The target is Regulator of G protein signaling 21: MPVKSTPTNAMAWSESMDTLLANQAGLDAFRTFLKSEFSEENVEFWLACEDYKKTESAEKIASKAMMIYSEFIQADAPKEINIDFSTRDLISRNISQPTLKCFDEAQRLIYSLMAKDSFPRFLKSEAYKKLVNSQQDGNHKRWLPFL

The starting antibody Fv, numbered sequentially along its heavy (H:) and light (L:) chains, is: VH: EVQLQQSGPELVKPGASVKMSCKASGYTFIEYNIHWVKQKPGQGLEWIGYIQPKIDDAKYNEKFKGKATLTSDKSSSTAYMELSSLTSEDSAVYYCARLRGNSYWGQGTLVTVSA VL: DIVMTQSPATLSVTPGDRVSLSCRASQSVNNYLHWYRQKSHESPRLLIKYASTLESGIPSRFSGSGSGSDFTLSINSVEPEDVGVYYCQNNLFTQFTFGSGTKLEIK

A model of the two together, with the target as the first chain:
Amino acid sequence: MPVKSTPTNAMAWSESMDTLLANQAGLDAFRTFLKSEFSEENVEFWLACEDYKKTESAEKIASKAMMIYSEFIQADAPKEINIDFSTRDLISRNISQPTLKCFDEAQRLIYSLMAKDSFPRFLKSEAYKKLVNSQQDGNHKRWLPFL
Amino acid sequence: EVQLQQSGPELVKPGASVKMSCKASGYTFIEYNIHWVKQKPGQGLEWIGYIQPKIDDAKYNEKFKGKATLTSDKSSSTAYMELSSLTSEDSAVYYCARLRGNSYWGQGTLVTVSA
Amino acid sequence: DIVMTQSPATLSVTPGDRVSLSCRASQSVNNYLHWYRQKSHESPRLLIKYASTLESGIPSRFSGSGSGSDFTLSINSVEPEDVGVYYCQNNLFTQFTFGSGTKLEIK
């Protein structure tokens, strides 16, 4: 029996996006969809922050923080994310002595943006329909969040 | 080759507005931002802001908020800057530039504000 | 805002001279410091990016050094074509900031 979803609040949608991002096939499909909308930097930034928070070496914390800053945060960065001026400025002021938490607010804002905007459109896209069909190898649709 | 071709010189009266253009070629327009820079005669360079064509959004130097409006047209690969409520302090050459990676600059648009 | 201070304001030299131009930031900009040259009646041209990386097509007589708040542009052997105004520029923070400029002249 397929899992019945009653998306009555934003928490349900957020839980569904977490499940998709934890699945490699789901992540790949979502990234491709975001490329078609010119917003793939959002999920790439989110993933980079997840990897950053796993960093154990103080030396690697500094180098990884600067790489994330240069790629996603710096004004005119190659994959500049769309965050407010004050959040960007705070990161800029703290980037010389970064902590594992220095990107947390920006990561939260980008996650929220994807959950409220891109992710609902993805669930209605042909890319998502194809993903669902490829996961139905004789098994039921119990793990997918929404059909 | 990458080129940024700017519109010609403008002679305008105080209080008026002017809109200038920067046509990009030789690269994928939406993948790079276009910056605008002011230079008064005999003076240095002053950053105005940049337009992000990919998401149709602009970022400004606080000094130029309310003075400059940055826009773009993806179909013509053209960035625009409009200056409003012109005064003699706005008389300058205005450059557009792509600053990420290699640096490319337009030839400049001279704006002269004269009564 | 970051203030970028350049010195000297004007430098008069003879072709073949080795010269150094100074740029000081009012607070650390790490290596987010870039050098431009503007010849008379021309657009600025990038010479050095990230304090020390030579831009493609720029002669090897140009070099950059420094980090944090103190930076130097060096020209190992000045040529007549090097006449112009040199600007440092920082983009670590949310705004792009240019220095006051150093005018390089040939005697």
């Amino acid at each position: 029996m397929p899992v019945k979803s009653t998306p009555t609040n934003a928490m349900a949608w957020s839980e569904s996006m977490d499940t998709l991002l934890a699945n490699q096939a789901g992540l790949d499909a979502f990234r491709t969809f975001l490329k078609s909308e010119f917003s793939e930097e959002n999920v790439e930034f989110w993933l980079a922050c997840e990897d950053y928070k796993k960093t154990e070496s103080a030396e690697k914390i500094a180098s990884k923080a600067m790489m994330i800053y240069s790629e996603f945060i710096q004004a005119d960065a190659p994959k500049e994310i769309n965050i407010d001026f004050s959040t960007r400025d705070l990161i800029s002021r703290n980037i010389s002595q970064p902590t594992l938490k220095c990107f947390d607010e920006a990561q939260r804002l980008i996650y929220s943006l994807m959950a409220k905007d891109s992710f609902p459109r993805f669930l209605k896209s042909e890319a998502y329909k194809k993903l669902v069909n490829s996961q139905q190898d004789g098994n039921h649709k119990r793990w997918l969040p929404f059909l | 080759e990458v080129q940024l071709q700017q519109s010609g010189p403008e002679l305008v009266k105080p209080g008026a507005s002017v809109k200038m253009s920067c046509k990009a070629s030789g690269y994928t327009f939406i993948e790079y931002n276009i910056h605008w820079v002011k230079q008064k005669p005999g003076q240095g360079l002053e950053w105005i802001g940049y337009i992000q064509p990919k998401i149709d959004d602009a970022k400004y130097n606080e000094k130029f908020k309310g003075k400059a409006t940055l826009t773009s047209d993806k179909s013509s690969s053209t960035a625009y800057m409009e200056l409003s409520s012109l005064t003699s302090e706005d008389s300058a050459v205005y450059y557009c530039a792509r600053l990420r990676g290699n640096s490319y600059w337009g030839q400049g648009t001279l704006v002269t504000v004269s009564a | 805002d970051i203030v970028m201070t350049q010195s000297p304001a004007t430098l008069s030299v003879t072709p073949g001279d080795r010269v150094s131009l100074s740029c000081r930031a009012s607070q650390s900009v790490n290596n987010y410091l870039h050098w431009y040259r503007q010849k008379s009646h021309e657009s600025p041209r990038l010479l050095i990016k990230y304090a020390s990386t030579l831009e493609s097509g720029i002669p090897s007589r140009f070099s950059g050094s420094g980090s944090g708040s103190d930076f130097t542009l060096s020209i190992n052997s000045v040529e007549p074509e090097d006449v112009g105004v040199y600007y440092c520029q920082n983009n670590l923070f949310t705004q792009f900031t240019f220095g006051s400029g150093t005018k390089l002249e040939i005697k």

Every structure and binding outcome here is predicted rather than measured.

Problem: Can I order H:Asn33Arg with L:Thr94Met without worrying about losing binding?

Solution: No, predicted binding drops sharply. H:Asn33 originally hydrogen-bonds to the target's Asp76, and L:Thr94 rests against Phe85 and Arg88 (target residues carry no prefix). The variant cannot be placed reliably, so its contacts offer no explanation.

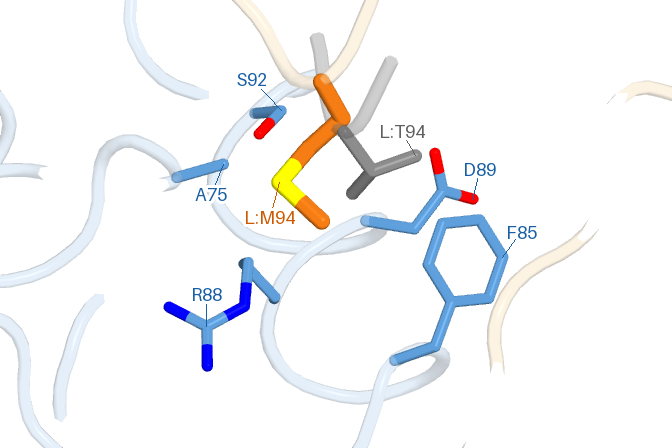
L:Thr94Met near Phe85 and Arg88, with the old side chain gray, the new one orange and target residues blue. The close-ups each come from a single predicted structure, whose polar contacts are dashed; a bond that most other predictions lack is treated as absent in the text.

Problem: Does H:Lys54Arg with L:Phe93Gln represent an improvement in binding?

Solution: No, a large predicted regression. In the incumbent, still the starting design, H:Lys54 lies against Phe38 and L:Phe93 against Ser92. No trustworthy pose emerges, and neither mutation can be blamed alone.

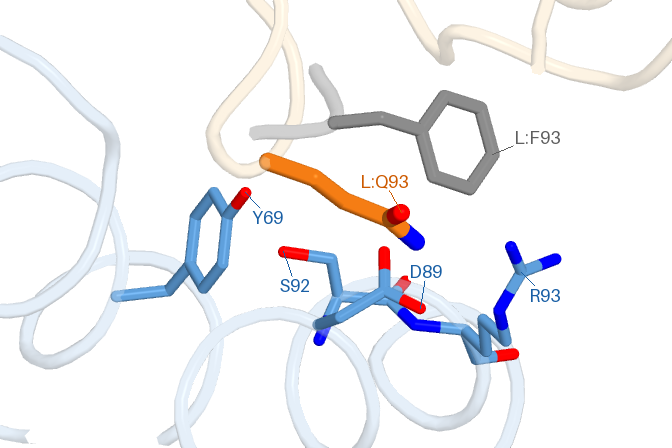
L:Phe93Gln near Tyr69 and Ser92, overlaid on the earlier pose.

Problem: Do H:Arg100His, L:Tyr32Ser and L:Thr94Asp hurt binding?

Solution: Yes, they are predicted to hurt badly. H:Arg100 normally covers Asp76 and Pro78, while L:Tyr32 meets Met66, Ser70 and Gln74. Shorter side chains may leave gaps, and L:Asp94 may fit poorly beside Phe85, but the new pose is uncertain.

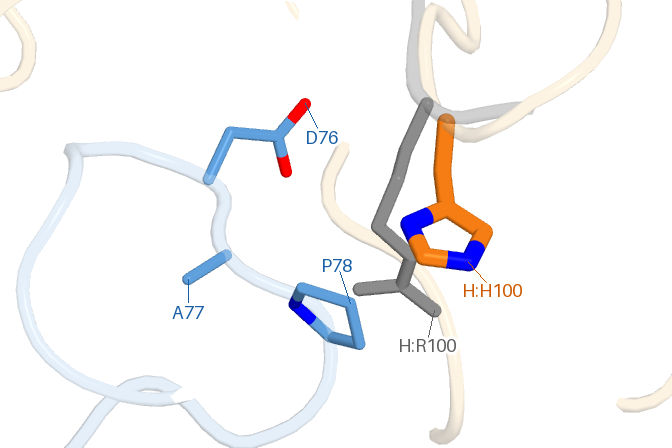
H:Arg100His near Asp76 and Pro78, overlaid on the earlier pose.

Problem: Can I order H:Leu99Ser with L:Leu92Arg and keep binding?

Solution: No, expect a steep drop. L:Leu92 lies against Tyr69 and hydrogen-bonds to it through the backbone, whereas arginine only grazes Gln74. H:99 stays marginal to Asp76, the pose shifts, and H:Tyr50 leaves Ala75. Lost packing plausibly contributes.

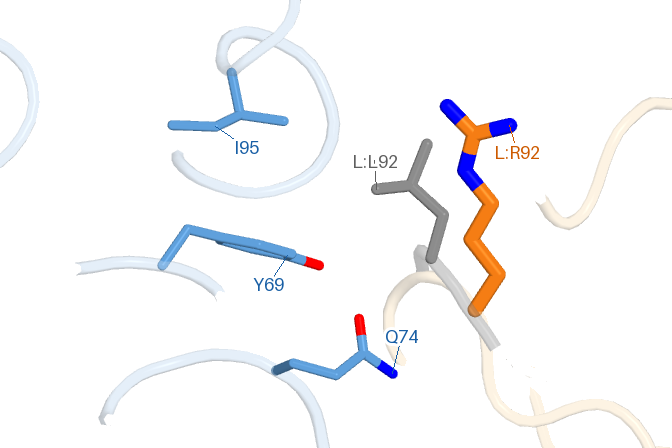
L:Leu92Arg near Tyr69, Gln74 and Ile95.

Problem: Is the H:Tyr50Phe, L:Phe96Leu variant an improvement?

Solution: No, a major computed regression, with no dependable pose. Phenylalanine lacks the hydroxyl that lets H:Tyr50 bond to Glu80 and the Asp76 backbone. Leucine also replaces a ring that covers Ala75 and Asp76. Either loss could matter.

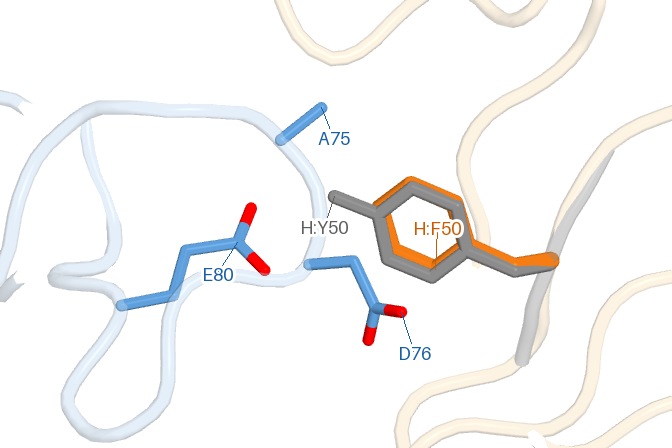
H:Tyr50Phe near Asp76 and Glu80, overlaid on the earlier pose.

Problem: Do H:Leu99Asn, H:Arg100Trp and L:Thr94Asn hurt binding?

Solution: Yes, modelled binding suffers greatly. Tryptophan replaces a flexible, positive side chain beside acidic Asp76, and the threonine against Phe85 and Arg88 also goes. Without a credible structure, the cause stays open.

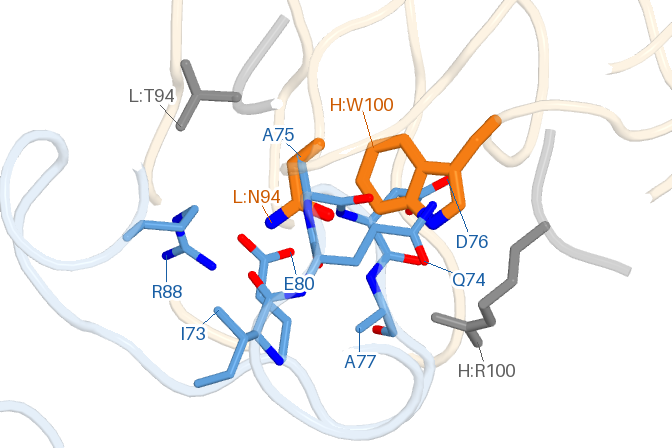
L:Thr94Asn and H:Arg100Trp with Asp76 and Arg88, overlaid on the earlier pose.

Problem: Can I order H:Glu31Lys, L:Asn30Ile and L:Tyr32Phe without losing binding?

Solution: Yes, predicted binding improves, and this variant becomes the incumbent. H:Glu31 has no steady partner, but lysine forms a salt bridge with Glu41, leans on Phe38 and bonds to its backbone. L:Ile30 settles against Met66, which asparagine only brushes. L:Phe32 gives up the Ser70 hydrogen bond yet still packs against Ser70 and Gln74. Complementary charge and nonpolar contact may both help, though no mutation is tested alone.

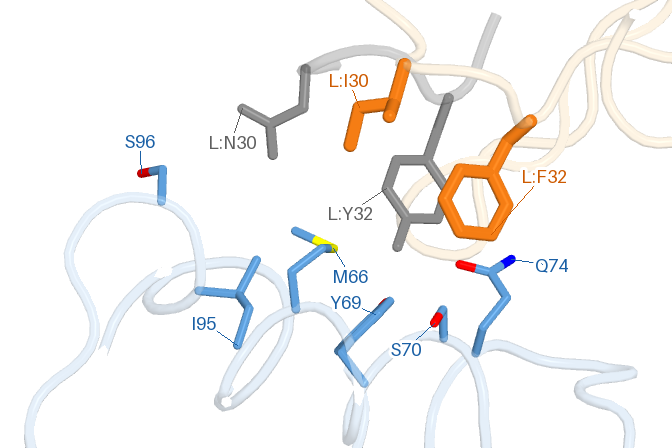
L:Tyr32Phe and L:Asn30Ile near Met66, Ser70 and Gln74.

Problem: Does combining H:Lys54Ile, L:Phe32Met and L:Asn91Val improve binding?

Solution: No, the prediction is far worse. In the incumbent, H:Lys54 touches Asn82, while the L:Phe32 ring and L:Asn91 backbone hold Gln74. Disturbing that pair may be costly, but the variant's placement is too uncertain to tell.

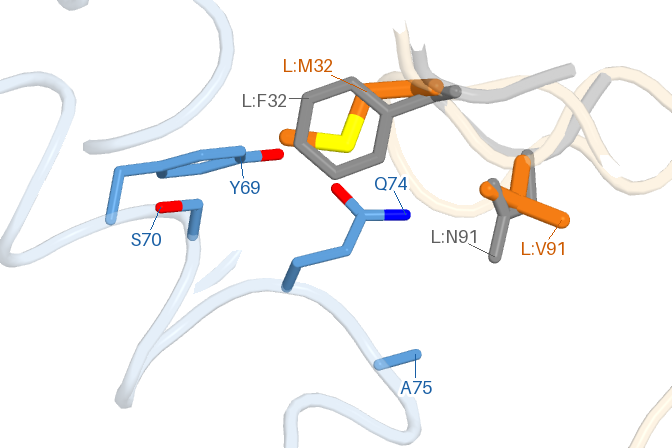
L:Phe32Met and L:Asn91Val near Ser70 and Gln74.

Problem: Do H:Thr28Ile, H:Asp57Ser and L:Asn91Gly hurt binding?

Solution: Yes, computed binding weakens. H:Asp57 touches Asp84 and bonds to the Phe85 backbone, and the shorter serine does neither, a possible cause. H:28 loses only a glancing contact with Phe38, and L:Gly91 keeps the backbone bond to Gln74.

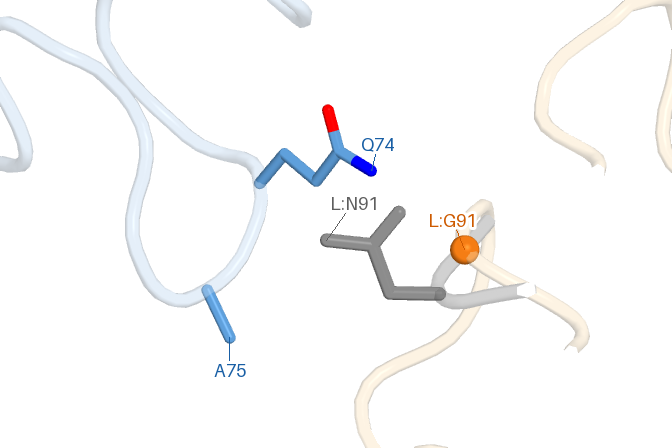
L:Asn91Gly beside Gln74 and Ala75.

Problem: Can I safely order H:Leu99Pro, L:Phe32Leu and L:Asn91Thr?

Solution: No, binding is expected to drop. L:Leu32 reaches Gln74 but loses Ser70, suggesting that a flat ring covers this patch better. L:Thr91 preserves the backbone bond to Gln74, and H:Pro99 skims Asp76 as leucine does.

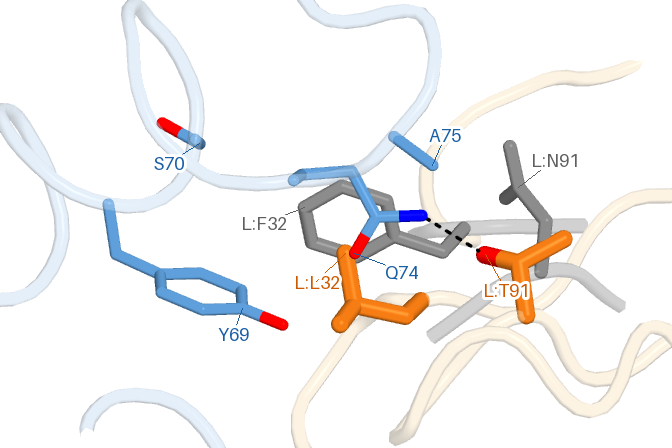
L:Phe32Leu and L:Asn91Thr near Ser70 and Gln74.

Problem: Does the H:Lys31Pro, H:Arg100Tyr, L:Thr94Asp variant represent an improvement?

Solution: No, a severe predicted regression. Proline forfeits the Glu41 salt bridge and Phe38 hydrogen bond, although H:Lys54 picks up both. H:Tyr100 keeps arginine's packing but not its bond to the Ala77 backbone. L:Asp94 loses Arg88 and scarcely reaches Phe85, perhaps because a carboxylate is costly to bury.

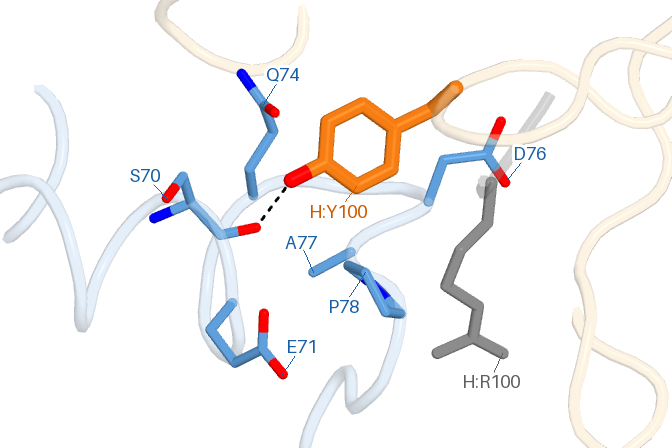
H:Arg100Tyr near Asp76, Ala77 and Pro78, with the old binder overlaid on the new pose.

Problem: Do L:Phe93Gln and L:Thr94Leu hurt binding?

Solution: No, they are predicted to help, and both join the incumbent. L:Leu94 keeps threonine's contacts with Phe85 and Arg88 and extends along the helix to Asp89 and Ser92. L:Gln93 retains Ser92 but releases Tyr69, Gln74 and Ile95. The pose shifts, and H:Tyr50 regains hydrogen bonds to Glu80 and the Asp76 backbone. Leucine's larger nonpolar surface is a plausible reason, but its effect is not isolated. L:Phe93Gln also appears in an earlier losing pair, so one poor combination need not rule a mutation out.

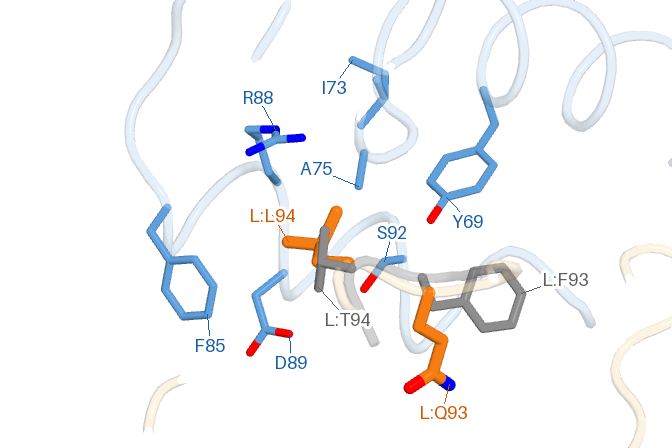
L:Thr94Leu and L:Phe93Gln along Phe85, Arg88, Asp89 and Ser92.

Problem: Can I order L:Gln93Pro with L:Leu94Ala without sacrificing binding?

Solution: No, modelled binding falls. Alanine keeps only Arg88 from leucine's patch, and proline makes only faint contact with Ser92. Gains elsewhere apparently cannot make up for the uncovered helix.

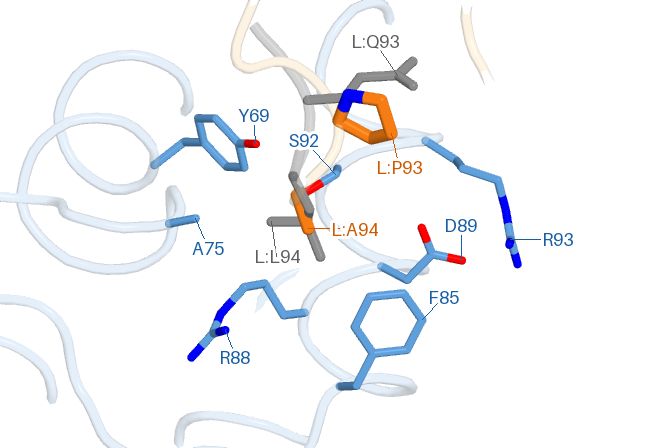
L:Leu94Ala and L:Gln93Pro near Phe85, Arg88 and Ser92.

Problem: Is H:Asn33Tyr with H:His35Arg an improvement?

Solution: No, predicted binding is much worse. Both original residues hydrogen-bond to Asp76. Tyrosine bonds to Asp76 through its backbone and also to Glu80, but arginine hardly reaches Asp76 despite its complementary charge. H:Tyr50 loses its bonds to both residues, suggesting that the larger side chains crowd this polar network.

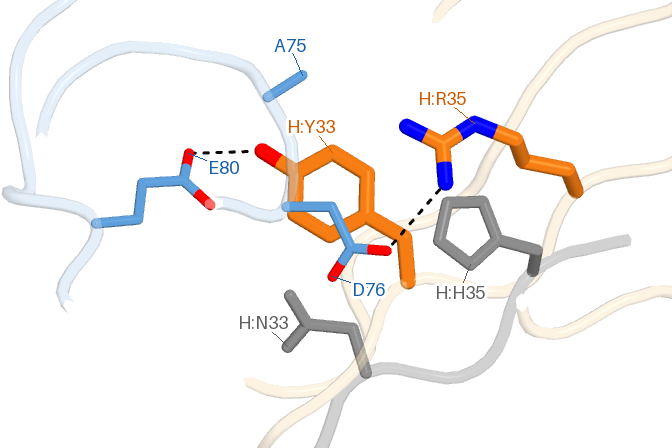
H:Asn33Tyr and H:His35Arg around Ala75, Asp76 and Glu80.

Problem: Do L:Asn91Val and L:Leu92Arg hurt binding?

Solution: Yes, the computed loss is large. Valine keeps the backbone bond to Gln74. L:Arg92 holds on to Tyr69 but trades its Gln74 bond for one to the Ser92 backbone. Meanwhile L:Leu94 loses Asp89 and Ser92, so the new bond may come at the expense of neighboring packing.

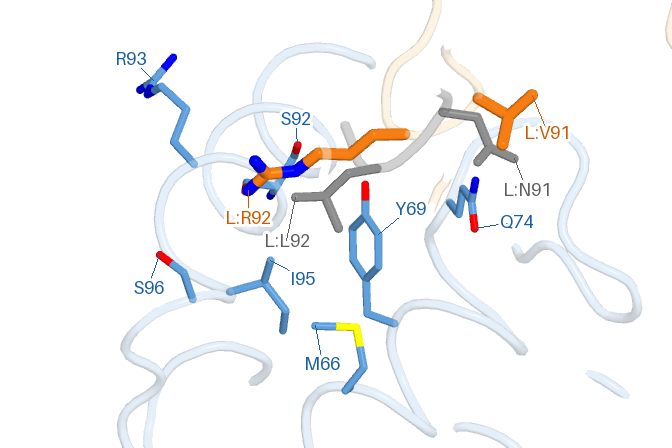
L:Leu92Arg and L:Asn91Val near Tyr69, Gln74 and Ser92.

Problem: Can I order H:Lys54Leu with L:Phe32Leu without worry?

Solution: No, binding is predicted to fall steeply. In this incumbent, H:Lys54 holds Phe38 and forms the Glu41 salt bridge. Neutral leucine cannot pair with that charge and sits against Asn82 in a shifted pose. L:Leu32 loses Met66 and only brushes Gln74. Both losses probably contribute.

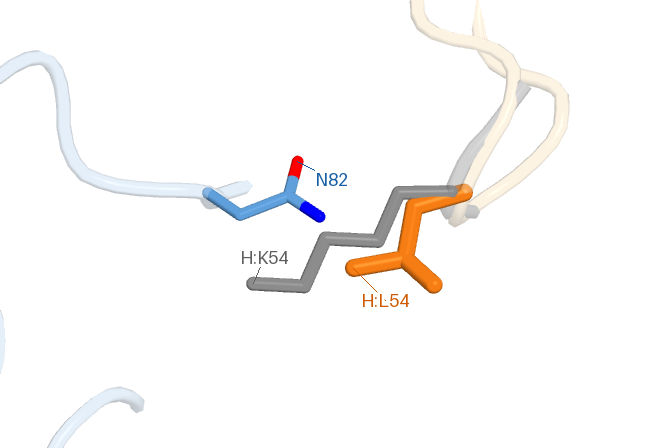
H:Lys54Leu beside Asn82, with the old binder overlaid on the new pose.

Problem: Does H:Ile55Leu with L:Ile30Phe represent an improvement?

Solution: No, predicted binding is about the same, so the incumbent stays. Either side chain at H:55 rests on Asn82. L:Phe30 covers Met66 and Ser96, where isoleucine now merely grazes Met66, but H:Tyr50 loses its hydrogen bonds. The changes may cancel out.

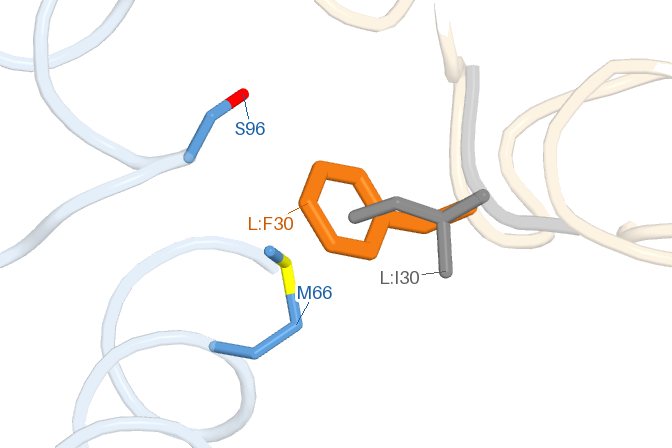
L:Ile30Phe near Met66 and Ser96.

The best design carries H:Glu31Lys, L:Asn30Ile, L:Tyr32Phe, L:Phe93Gln and L:Thr94Leu. It is predicted to bind far better than the start, with moderate confidence in its interface: VH: EVQLQQSGPELVKPGASVKMSCKASGYTFIKYNIHWVKQKPGQGLEWIGYIQPKIDDAKYNEKFKGKATLTSDKSSSTAYMELSSLTSEDSAVYYCARLRGNSYWGQGTLVTVSA VL: DIVMTQSPATLSVTPGDRVSLSCRASQSVINFLHWYRQKSHESPRLLIKYASTLESGIPSRFSGSGSGSDFTLSINSVEPEDVGVYYCQNNLQLQFTFGSGTKLEIK

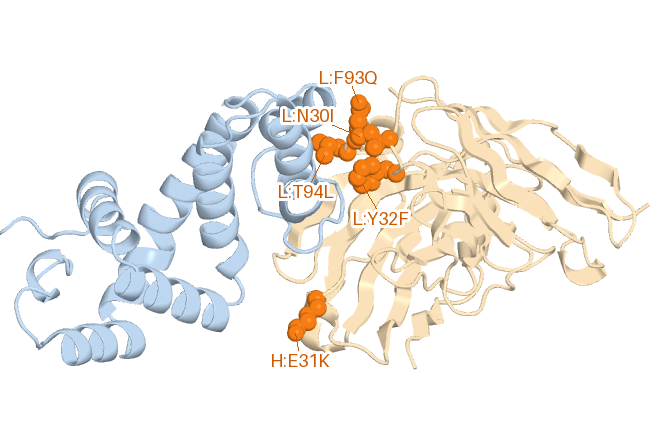
The final complex, with the target pale blue, the binder pale orange and mutated side chains as orange spheres.

For this target, the predictions favor a polar network around Asp76 and Glu80: compact hydrogen-bonding residues at H:33 and H:35, a tyrosine hydroxyl at H:50, and arginine at H:100 against Asp76 and Pro78. They also favor a lysine within reach of Phe38 and Glu41, a role played by H:Lys31 in one pose and by H:Lys54 in the final one.

On the light chain, they favor an aromatic ring at L:32 against Gln74, backbone bonds from L:Asn91 and L:Leu92 to the Tyr69 and Gln74 patch, and leucine at L:94 spanning Phe85 to Ser92. They argue against bulky replacements at H:33 and H:35, nonaromatic residues at L:32, arginine at L:92, and alanine or aspartate at L:94. Every variant combines mutations, so each of these preferences remains an inference.